Editing a two-helix minibinder against elongation factor P

The target, bacterial elongation factor P: MISTNEFRNGWVIEVDGELASIVSFQHVKPGKGGAFVRTKLRFLASGATVDRTFRAGEKFPRATTESKTMQFIYQDGDDLMLMDKETYEQIAVPSSAVENIDLLAPNTDVQVLFIRGEPFSVELPTFVELLVVRTDPGVKGDTVSNVTKPAELETGATVNVPLFVNEGDRLKIDTRTREYSTRV

The starting binder, 71 residues long: SDVELRRALIRRVRRLYREFAELYKELHRVQKRAGNDSPEAKELMREIKEVYEAQDEAIREAEEVFRRLRQ

Folding the sequences together gives this model.
């Protein structure tokens, strides 16, 4: 339990049964009446950022957090298997908790947020670099068109790419949107 | 020739991904049985590193072959 007097940016607290990180806070002491704390919270499950006002001294459970870089190794059925690079321990995270996992090559680093010692979320790198293993032959000079074609990547994923992309191109792909960014 | 070499390199890249999965599964079993510091676990980690290096090389080779195929 921590009170509003102990708030630090980045700490995770439980508010109304939900986990939220403290983005910012401001203690307010009016000339009369009780002091209060204006707080900006980011709720972890929804990603929503909201403003909340608390009475000074109000207490909340604090969730201890740890962020680790771990290494993706393989998907085993419904589990995404990750390895701690220092201890070599493997953990399983439900693959349903992570989008676009087909963009991960083995040994790709990911960030794992642990809350109260349990894996809570996995964040993919914003970009990955992957080899195109199959696509239709490229069209010279078409760099301004919105027309795209499918390309299969080394991981088996299919993404849409500009018509000029060829087999053997190494692409920088945004893992959140699955969009082509550039050729490397 | 270069076209057949390209196809072979792609098949090799995909085979190496499957080898990663098998080696990591075996490593997990060994870690549970004998611990992370066991000789068997260390040997598997060395094998995994070798497969990683082979995959990295296969990708670079495929890039070079594909570049030559572009006219």
């Amino acid at each position: 339990m921590i009170s509003t007097n102990e708030f630090r940016n980045g700490w995770v607290i439980e508010v109304d049964g939900e986990l939220a990180s403290i983005v910012s806070f401001q203690h307010v002491k009016p000339g009369k009446g009780g002091a209060f704390v204006r707080t900006k919270l980011r709720f972890l499950a929804s990603g929503a950022t909201v403003d909340r006002t608390f009475r000074a001294g109000e207490k909340f459970p604090r969730a201890t957090t740890e962020s680790k870089t771990m290494q993706f190794i393989y998907q085993d059925g419904d589990d995404l298997m990750l390895m701690d690079k220092e201890t070599y321990e493997q953990i399983a995270v439900p693959s349903s908790a992570v989008e676009n996992i087909d963009l991960l090559a083995p040994n790709t680093d990911v960030q794992v947020l642990f809350i109260r010692g349990e894996p809570f979320s996995v964040e993919l790198p914003t970009f990955v670099e992957l080899l195109v293993v199959r696509t239709d032959p490229g069209v010279k000079g078409d760099t301004v068109s919105n027309v795209t074609k499918p390309a299969e990547l080394e991981t088996g994923a299919t993404v849409n790419v500009p018509l000029f992309v060829n087999e053997g191109d190494r692409l920088k792909i945004d893992t959140r949107t699955r969009e082509y960014s550039t050729r490397v | 020739s270069d076209v057949e070499l390209r196809r072979a390199l792609i098949r090799r890249v995909r085979r190496l991904y499957r080898e990663f999965a098998e080696l990591y599964k075996e490593l997990h079993r060994v870690q549970k049985r004998a611990g992370n510091d066991s000789p068997e676990a260390k040997e598997l980690m060395r094998e995994i590193k070798e497969v990683y290096e082979a995959q990295d090389e296969a990708i670079r080779e495929a890039e070079e072959v594909f570049r030559r195929l572009r006219q």

The binder lays two helices across a surface of strands and loops. At one end, the target offers Ile73, Tyr74, Met83 and Tyr88, all with substantial nonpolar surface. Its Pro106 and Asn107 lie toward the middle, and at the other end its Leu131 and Val133 sit among charged residues such as Glu167 and Arg170. All structures and binding effects described here are computed, not measured. Each round edits the running best, which at first is the starting design.

1. In this binder, H28F+F66Y is predicted to reduce binding. Beforehand, His28 in helix 1 rests against the target's Gln90, and Phe66 in helix 2 covers the target's Leu131, Glu167 and Gly168. The edits make the first position less polar and the second more so, but the variant cannot be placed reliably on the target, and neither edit can be singled out.

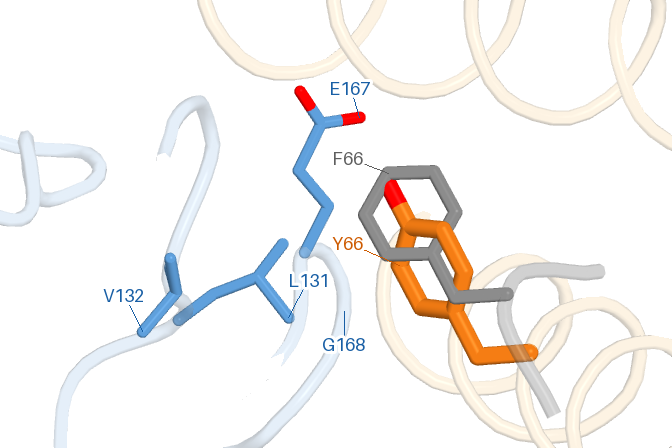
F66Y near the target's Leu131, Glu167 and Gly168, with the old side chain gray, the new one orange and target residues blue. These views use one predicted model apiece and draw its polar contacts as dashes; the description keeps to bonds found in a majority of the models.

2. Adding K25I to the binder should make predicted binding weaker. Lys25 in helix 1 lies against the target's Tyr74, whereas the isoleucine variant has no dependable bound structure. A long, flexible lysine may fit along that ring more easily than a side chain that branches next to the backbone.

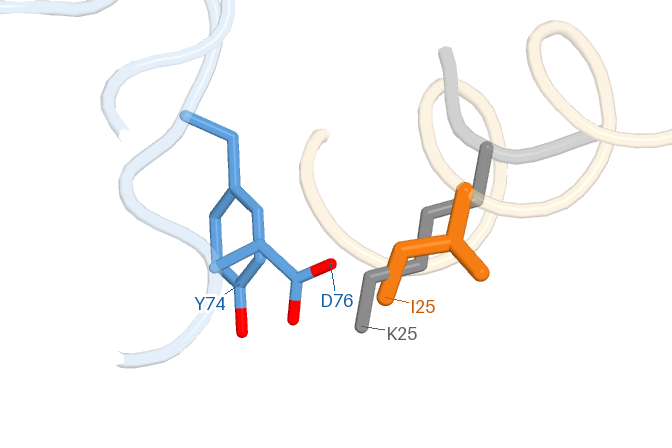
K25I beside the target's Tyr74 and Asp76.

3. The binder with F20Q is a far stronger predicted hit than the running best. Phe20 in helix 1 leans on the target's Pro106, while Gln20 hydrogen bonds to neighboring Asn107. An amide can both donate and accept hydrogen bonds, which probably suits this spot better than a nonpolar ring.

Elsewhere, the binder's Gln55 also bonds to Asn107, and its Arg14 reaches the target's Val133. Its Arg7 takes over from Arg6 in a salt bridge with the target's Glu167, while its Tyr17 loses some packing against the target's Ala105 and Glu154. F20Q is carried forward.

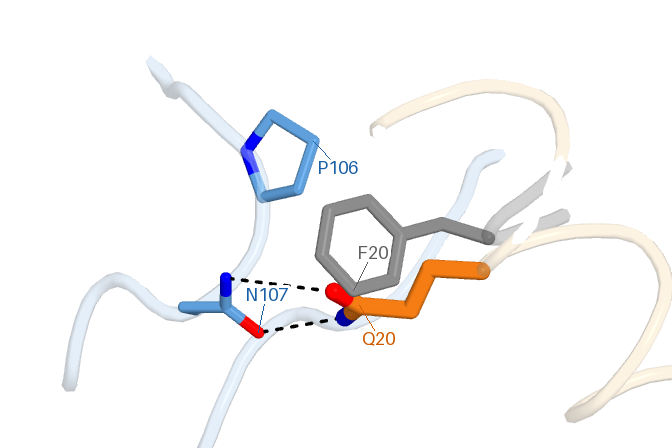
F20Q with the target's Pro106 and Asn107.

4. In this binder, Y24F+H28F reduces computed binding. Phe24 in helix 1 keeps the tyrosine's contacts with the target's Ile73, Tyr74 and Met83, and its backbone hydrogen bond to the target's Gln90. Phe28 still meets Gln90 and adds the target's Met81, while the binder's Tyr52 gains a hydrogen bond to the target's Gln71. These contacts do not explain the decline.

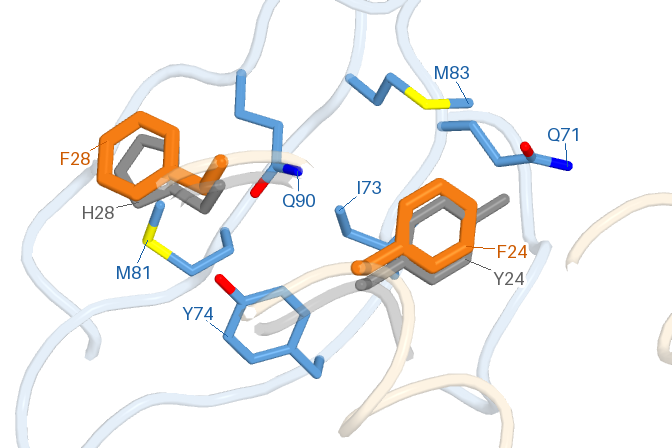
Y24F+H28F among the target's Ile73, Tyr74, Met81, Met83 and Gln90.

5. Adding Q20H+K25L is expected to make binding far weaker. The edits replace the glutamine that bonds to the target's Asn107 and the lysine lying on the target's Tyr74, and no trustworthy complex emerges. Histidine may lack the reach and geometry of the amide, though the leucine could also be responsible.

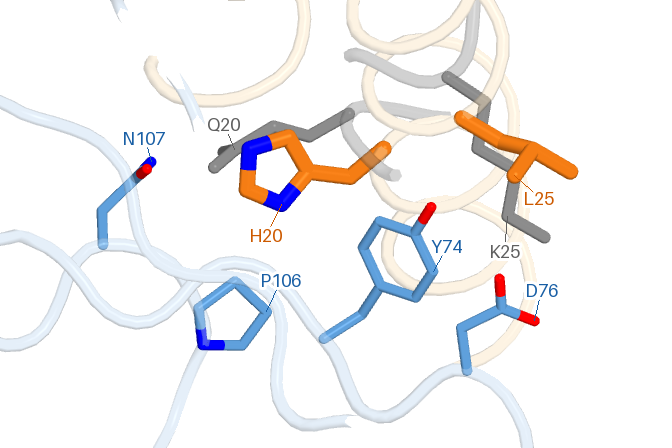
Q20H+K25L near the target's Tyr74, Asp76, Pro106 and Asn107.

6. The binder with R6N+Q31H is a weaker predicted hit than the running best. Early in helix 1, Arg6 only grazes the target's Glu167, and Asn6 finds no lasting partner. At the helix's other end, Gln31 hydrogen bonds to the backbone of the target's Tyr88, whereas His31 simply rests on the target's Glu89. Losing that bond is a plausible cost, though it is not tested separately.

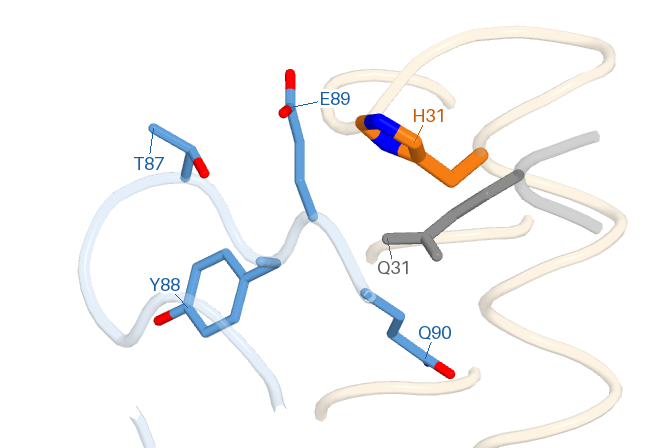
Q31H alongside the target's Thr87, Tyr88, Glu89 and Gln90.

7. In this binder, M45H leaves predicted binding about the same. Methionine and histidine at this helix 2 position both lie against the target's Tyr88, suggesting that the contact tolerates a more polar side chain. The running best keeps Met45.

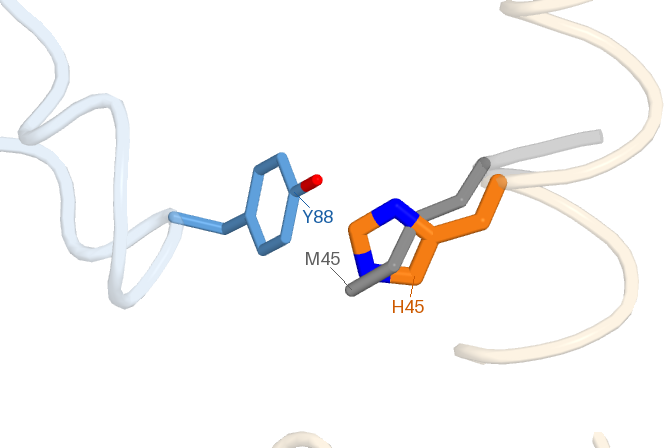
M45H next to the target's Tyr88.

8. Adding K25F+Y52T should make modelled binding weaker. Phe25 preserves the lysine's contact with the target's Tyr74. In helix 2, Tyr52 sits against the target's Asn107, which the shorter threonine hardly reaches. The salt bridge from the binder's Arg7 to the target's Glu167 also disappears, so the cost may have several sources.

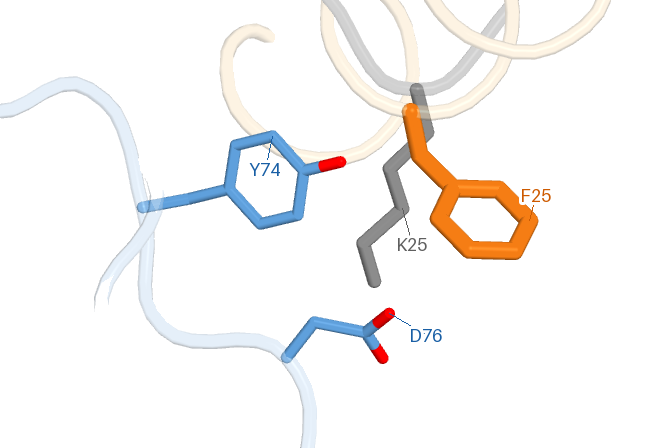
K25F with the target's Tyr74 and Asp76.

9. The binder with Y24E+N36F is predicted to be a far weaker hit than the running best. Tyr24 covers the target's Ile73, Tyr74 and Met83, while Asn36, in the binder's loop, only brushes the target's Thr87 and Glu89. The variant's placement is too uncertain to read. Putting a charge on that nonpolar patch seems the likelier problem, but the pair leaves this open.

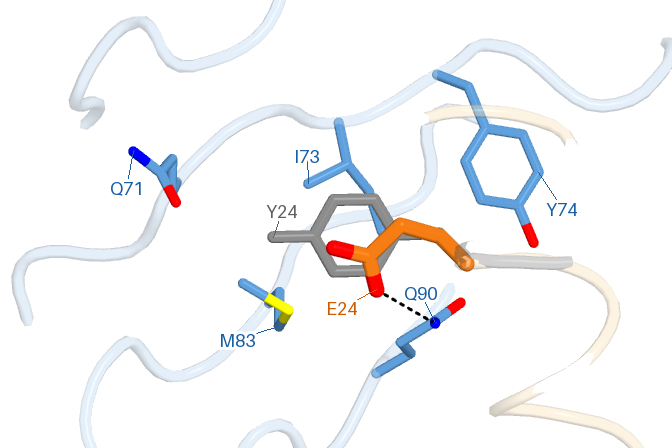
Y24E among the target's Ile73, Tyr74, Met83 and Gln90.

10. In this binder, K25Y+Q55K sharply reduces computed binding. The edits replace Lys25, which contacts the target's Tyr74, and Gln55 in helix 2, which hydrogen bonds to the target's Asn107. No reliable arrangement results. A bulky ring at 25 may fit poorly, and a charged lysine at 55 cannot accept a hydrogen bond as glutamine can; either might contribute.

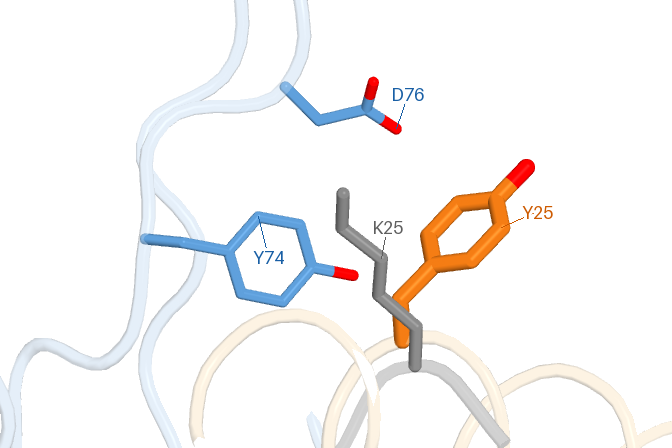
K25Y near the target's Tyr74 and Asp76.

11. Adding A21W is predicted to make binding far weaker. Ala21 in helix 1 tucks its methyl group against the target's Tyr74, and with tryptophan the binder has no well-defined place on the target. The simplest inference is that there is too little room for a double ring.

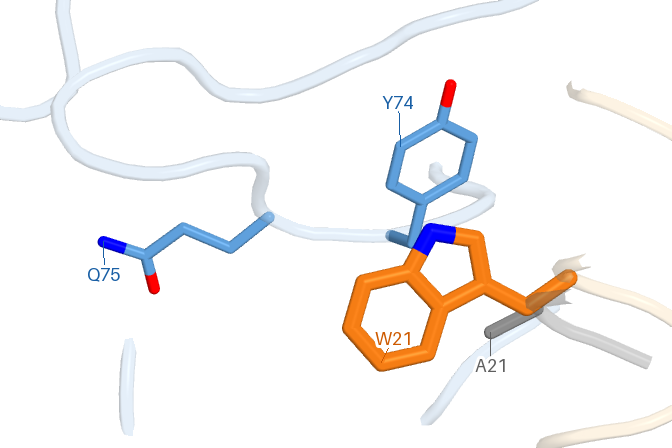
A21W beside the target's Tyr74 and Gln75.

12. The binder with I59K+R70V is a predicted hit comparable to the running best. In helix 2, Ile59 skims the target's Arg170, whereas Lys59 reaches the target's Leu131. Val70 makes no persistent contact, giving up arginine's salt bridge with the target's Asp169 but also escaping the like charge of the target's Arg183.

Meanwhile, the binder's Arg6 settles against the target's Glu167 and Gly168, hydrogen bonding to the former's backbone, and the binder's Phe66 loses touch with Leu131 and Gly168. Gains and losses may cancel, and neither edit is kept.

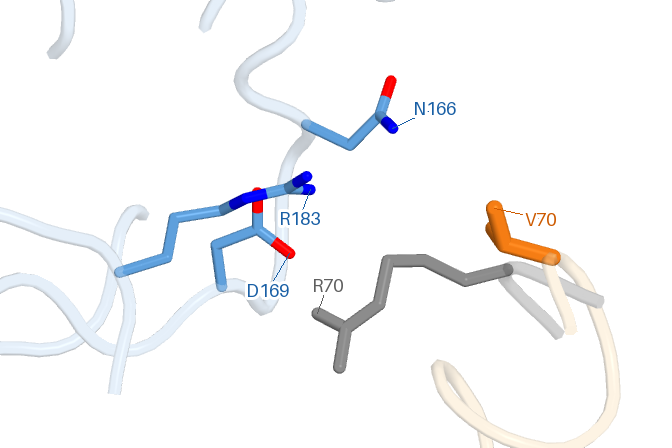
R70V with the target's Asn166, Asp169 and Arg183.

13. In this binder, Y24I greatly reduces predicted binding. Tyr24 spans the target's Ile73, Tyr74 and Met83, and the isoleucine variant yields no credible bound structure. Being nonpolar is apparently not enough here: the patch seems to need the reach and flat face of a ring.

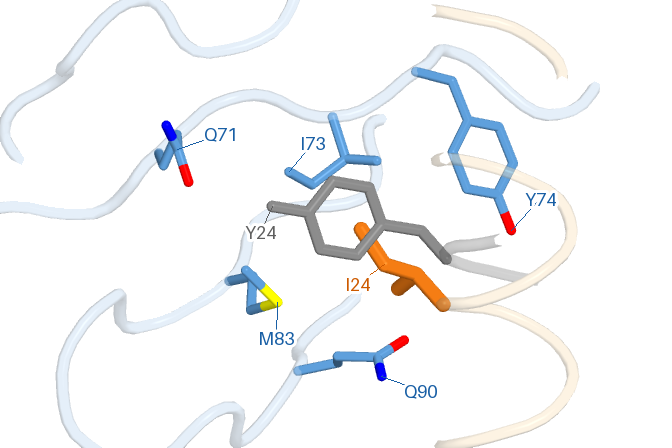
Y24I near the target's Ile73, Tyr74, Met83 and Gln90.

14. Adding M45K+F66V should make computed binding tighter. Lys45 lies against the target's Tyr88 as methionine does, presumably through its hydrocarbon stem. The smaller Val66 keeps phenylalanine's contact with the target's Gly168 but not with Leu131, and the binder's Arg70 now touches the target's Arg183. Less bulk may let helix 2 settle differently, but the contacts offer no clear explanation. Both edits are carried forward.

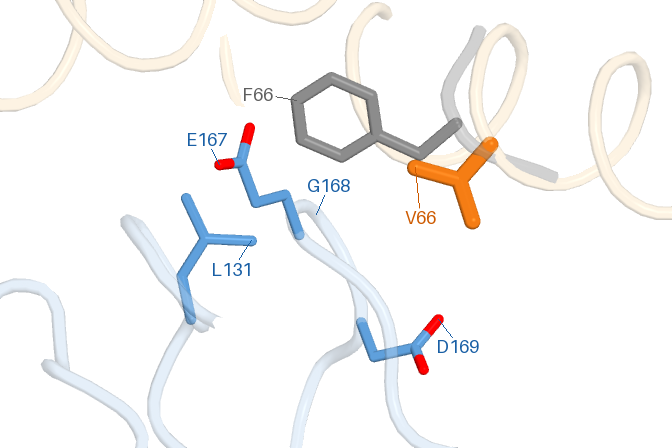
F66V among the target's Leu131, Glu167, Gly168 and Asp169.

15. The binder with A21G is predicted to be on a par with the running best. Without alanine's methyl group against the target's Tyr74, Gly21 makes only glancing contact with that ring and the adjacent Ile73. Taken with A21W, this suggests that staying small matters more than the contact itself. Ala21 stays.

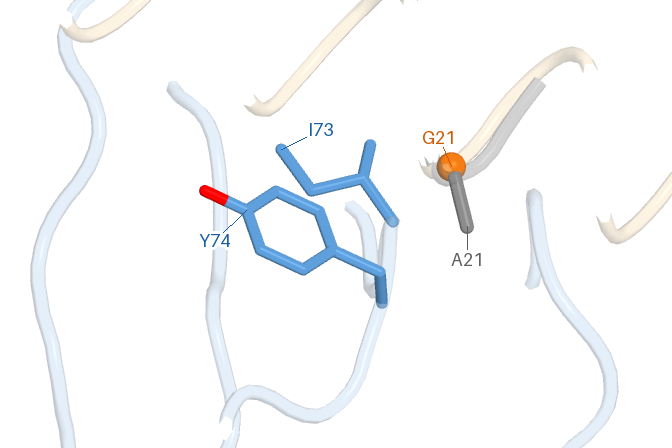
A21G next to the target's Ile73 and Tyr74.

16. In this binder, R14L+Y52Q boosts predicted binding. Leu14 in helix 1 gives up arginine's salt bridge with the target's Glu152, keeps contact with the target's Val133 and adds its Glu154. Gln52 turns tyrosine's simple contact with the target's Asn107 into a hydrogen bond, and the binder's Ile10 gains contact with the target's Glu167. Leucine against valine and amide against amide are both sensible matches, so either edit may help. Both are carried forward.

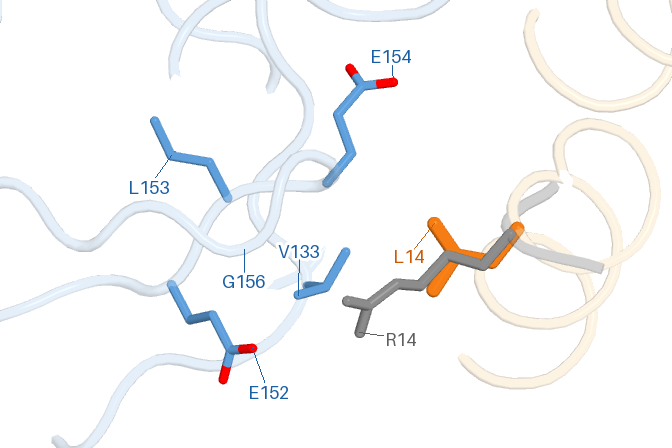
R14L with the target's Val133, Glu152 and Glu154.

17. Adding A21G+N36F should make little difference to predicted binding. Gly21 again loosens the contact with the target's Tyr74. In the binder's loop, Phe36 trades asparagine's hydrogen bond to the backbone of the target's Thr87 for contact with the target's Glu89, and the binder's Leu27 parts from the target's Tyr88. This tolerance points toward Y24E as the main problem in round 9. Neither edit is kept.

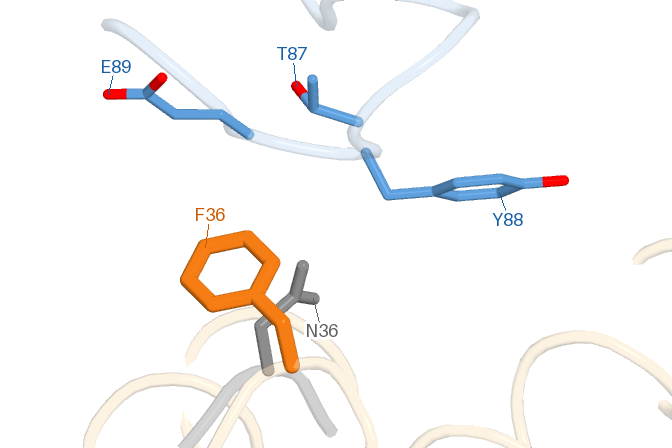
N36F beside the target's Thr87, Tyr88 and Glu89.

The best design overall comes from round 16. It carries R14L+F20Q+M45K+Y52Q+F66V and is predicted to bind far better than the start, with a confidently modelled interface.

Its sequence: SDVELRRALIRRVLRLYREQAELYKELHRVQKRAGNDSPEAKELKREIKEVQEAQDEAIREAEEVVRRLRQ

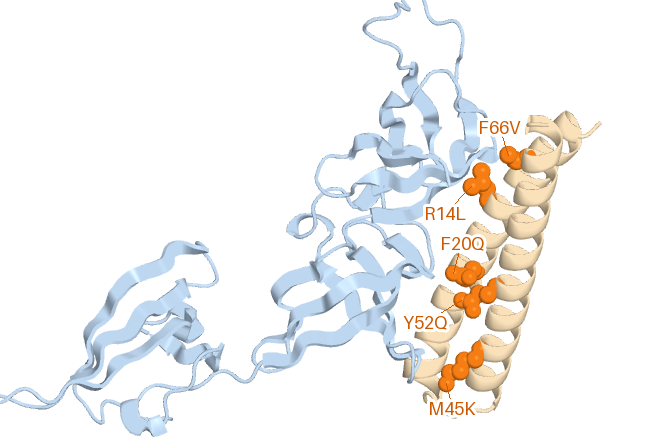
The whole final complex, with the target pale blue, the binder pale orange and side chains that differ from the start as orange spheres.

So what does this target want from a binder? In the middle of the site, the predictions favor amides around the target's Asn107, supplied by glutamines at binder positions 20, 52 and 55. The evidence is clearest at 20, where a single edit brings a large gain. Around the target's Tyr74, they favor tyrosine at binder position 24, a small residue at 21 and lysine at 25. Nearby, the binder's His28 and Gln31 look worth keeping, though they are changed only in paired edits.

At the other end, the predictions favor modest nonpolar side chains, with the binder's Ile10, Leu14 and Val66 over the target's Leu131, Val133 and Gly168. Salt bridges from the binder's Arg7, Glu63 and Arg70 surround them. The choices at 14 and 66 also rest on paired edits, and binder positions 36, 45, 59 and 70 appear to allow some variety.

The changes to avoid in the binder, by these predictions, are bulk at 21, loss of the ring at 24, nonpolar or aromatic replacements at 25, and swaps that give up hydrogen bonds to the target's Asn107.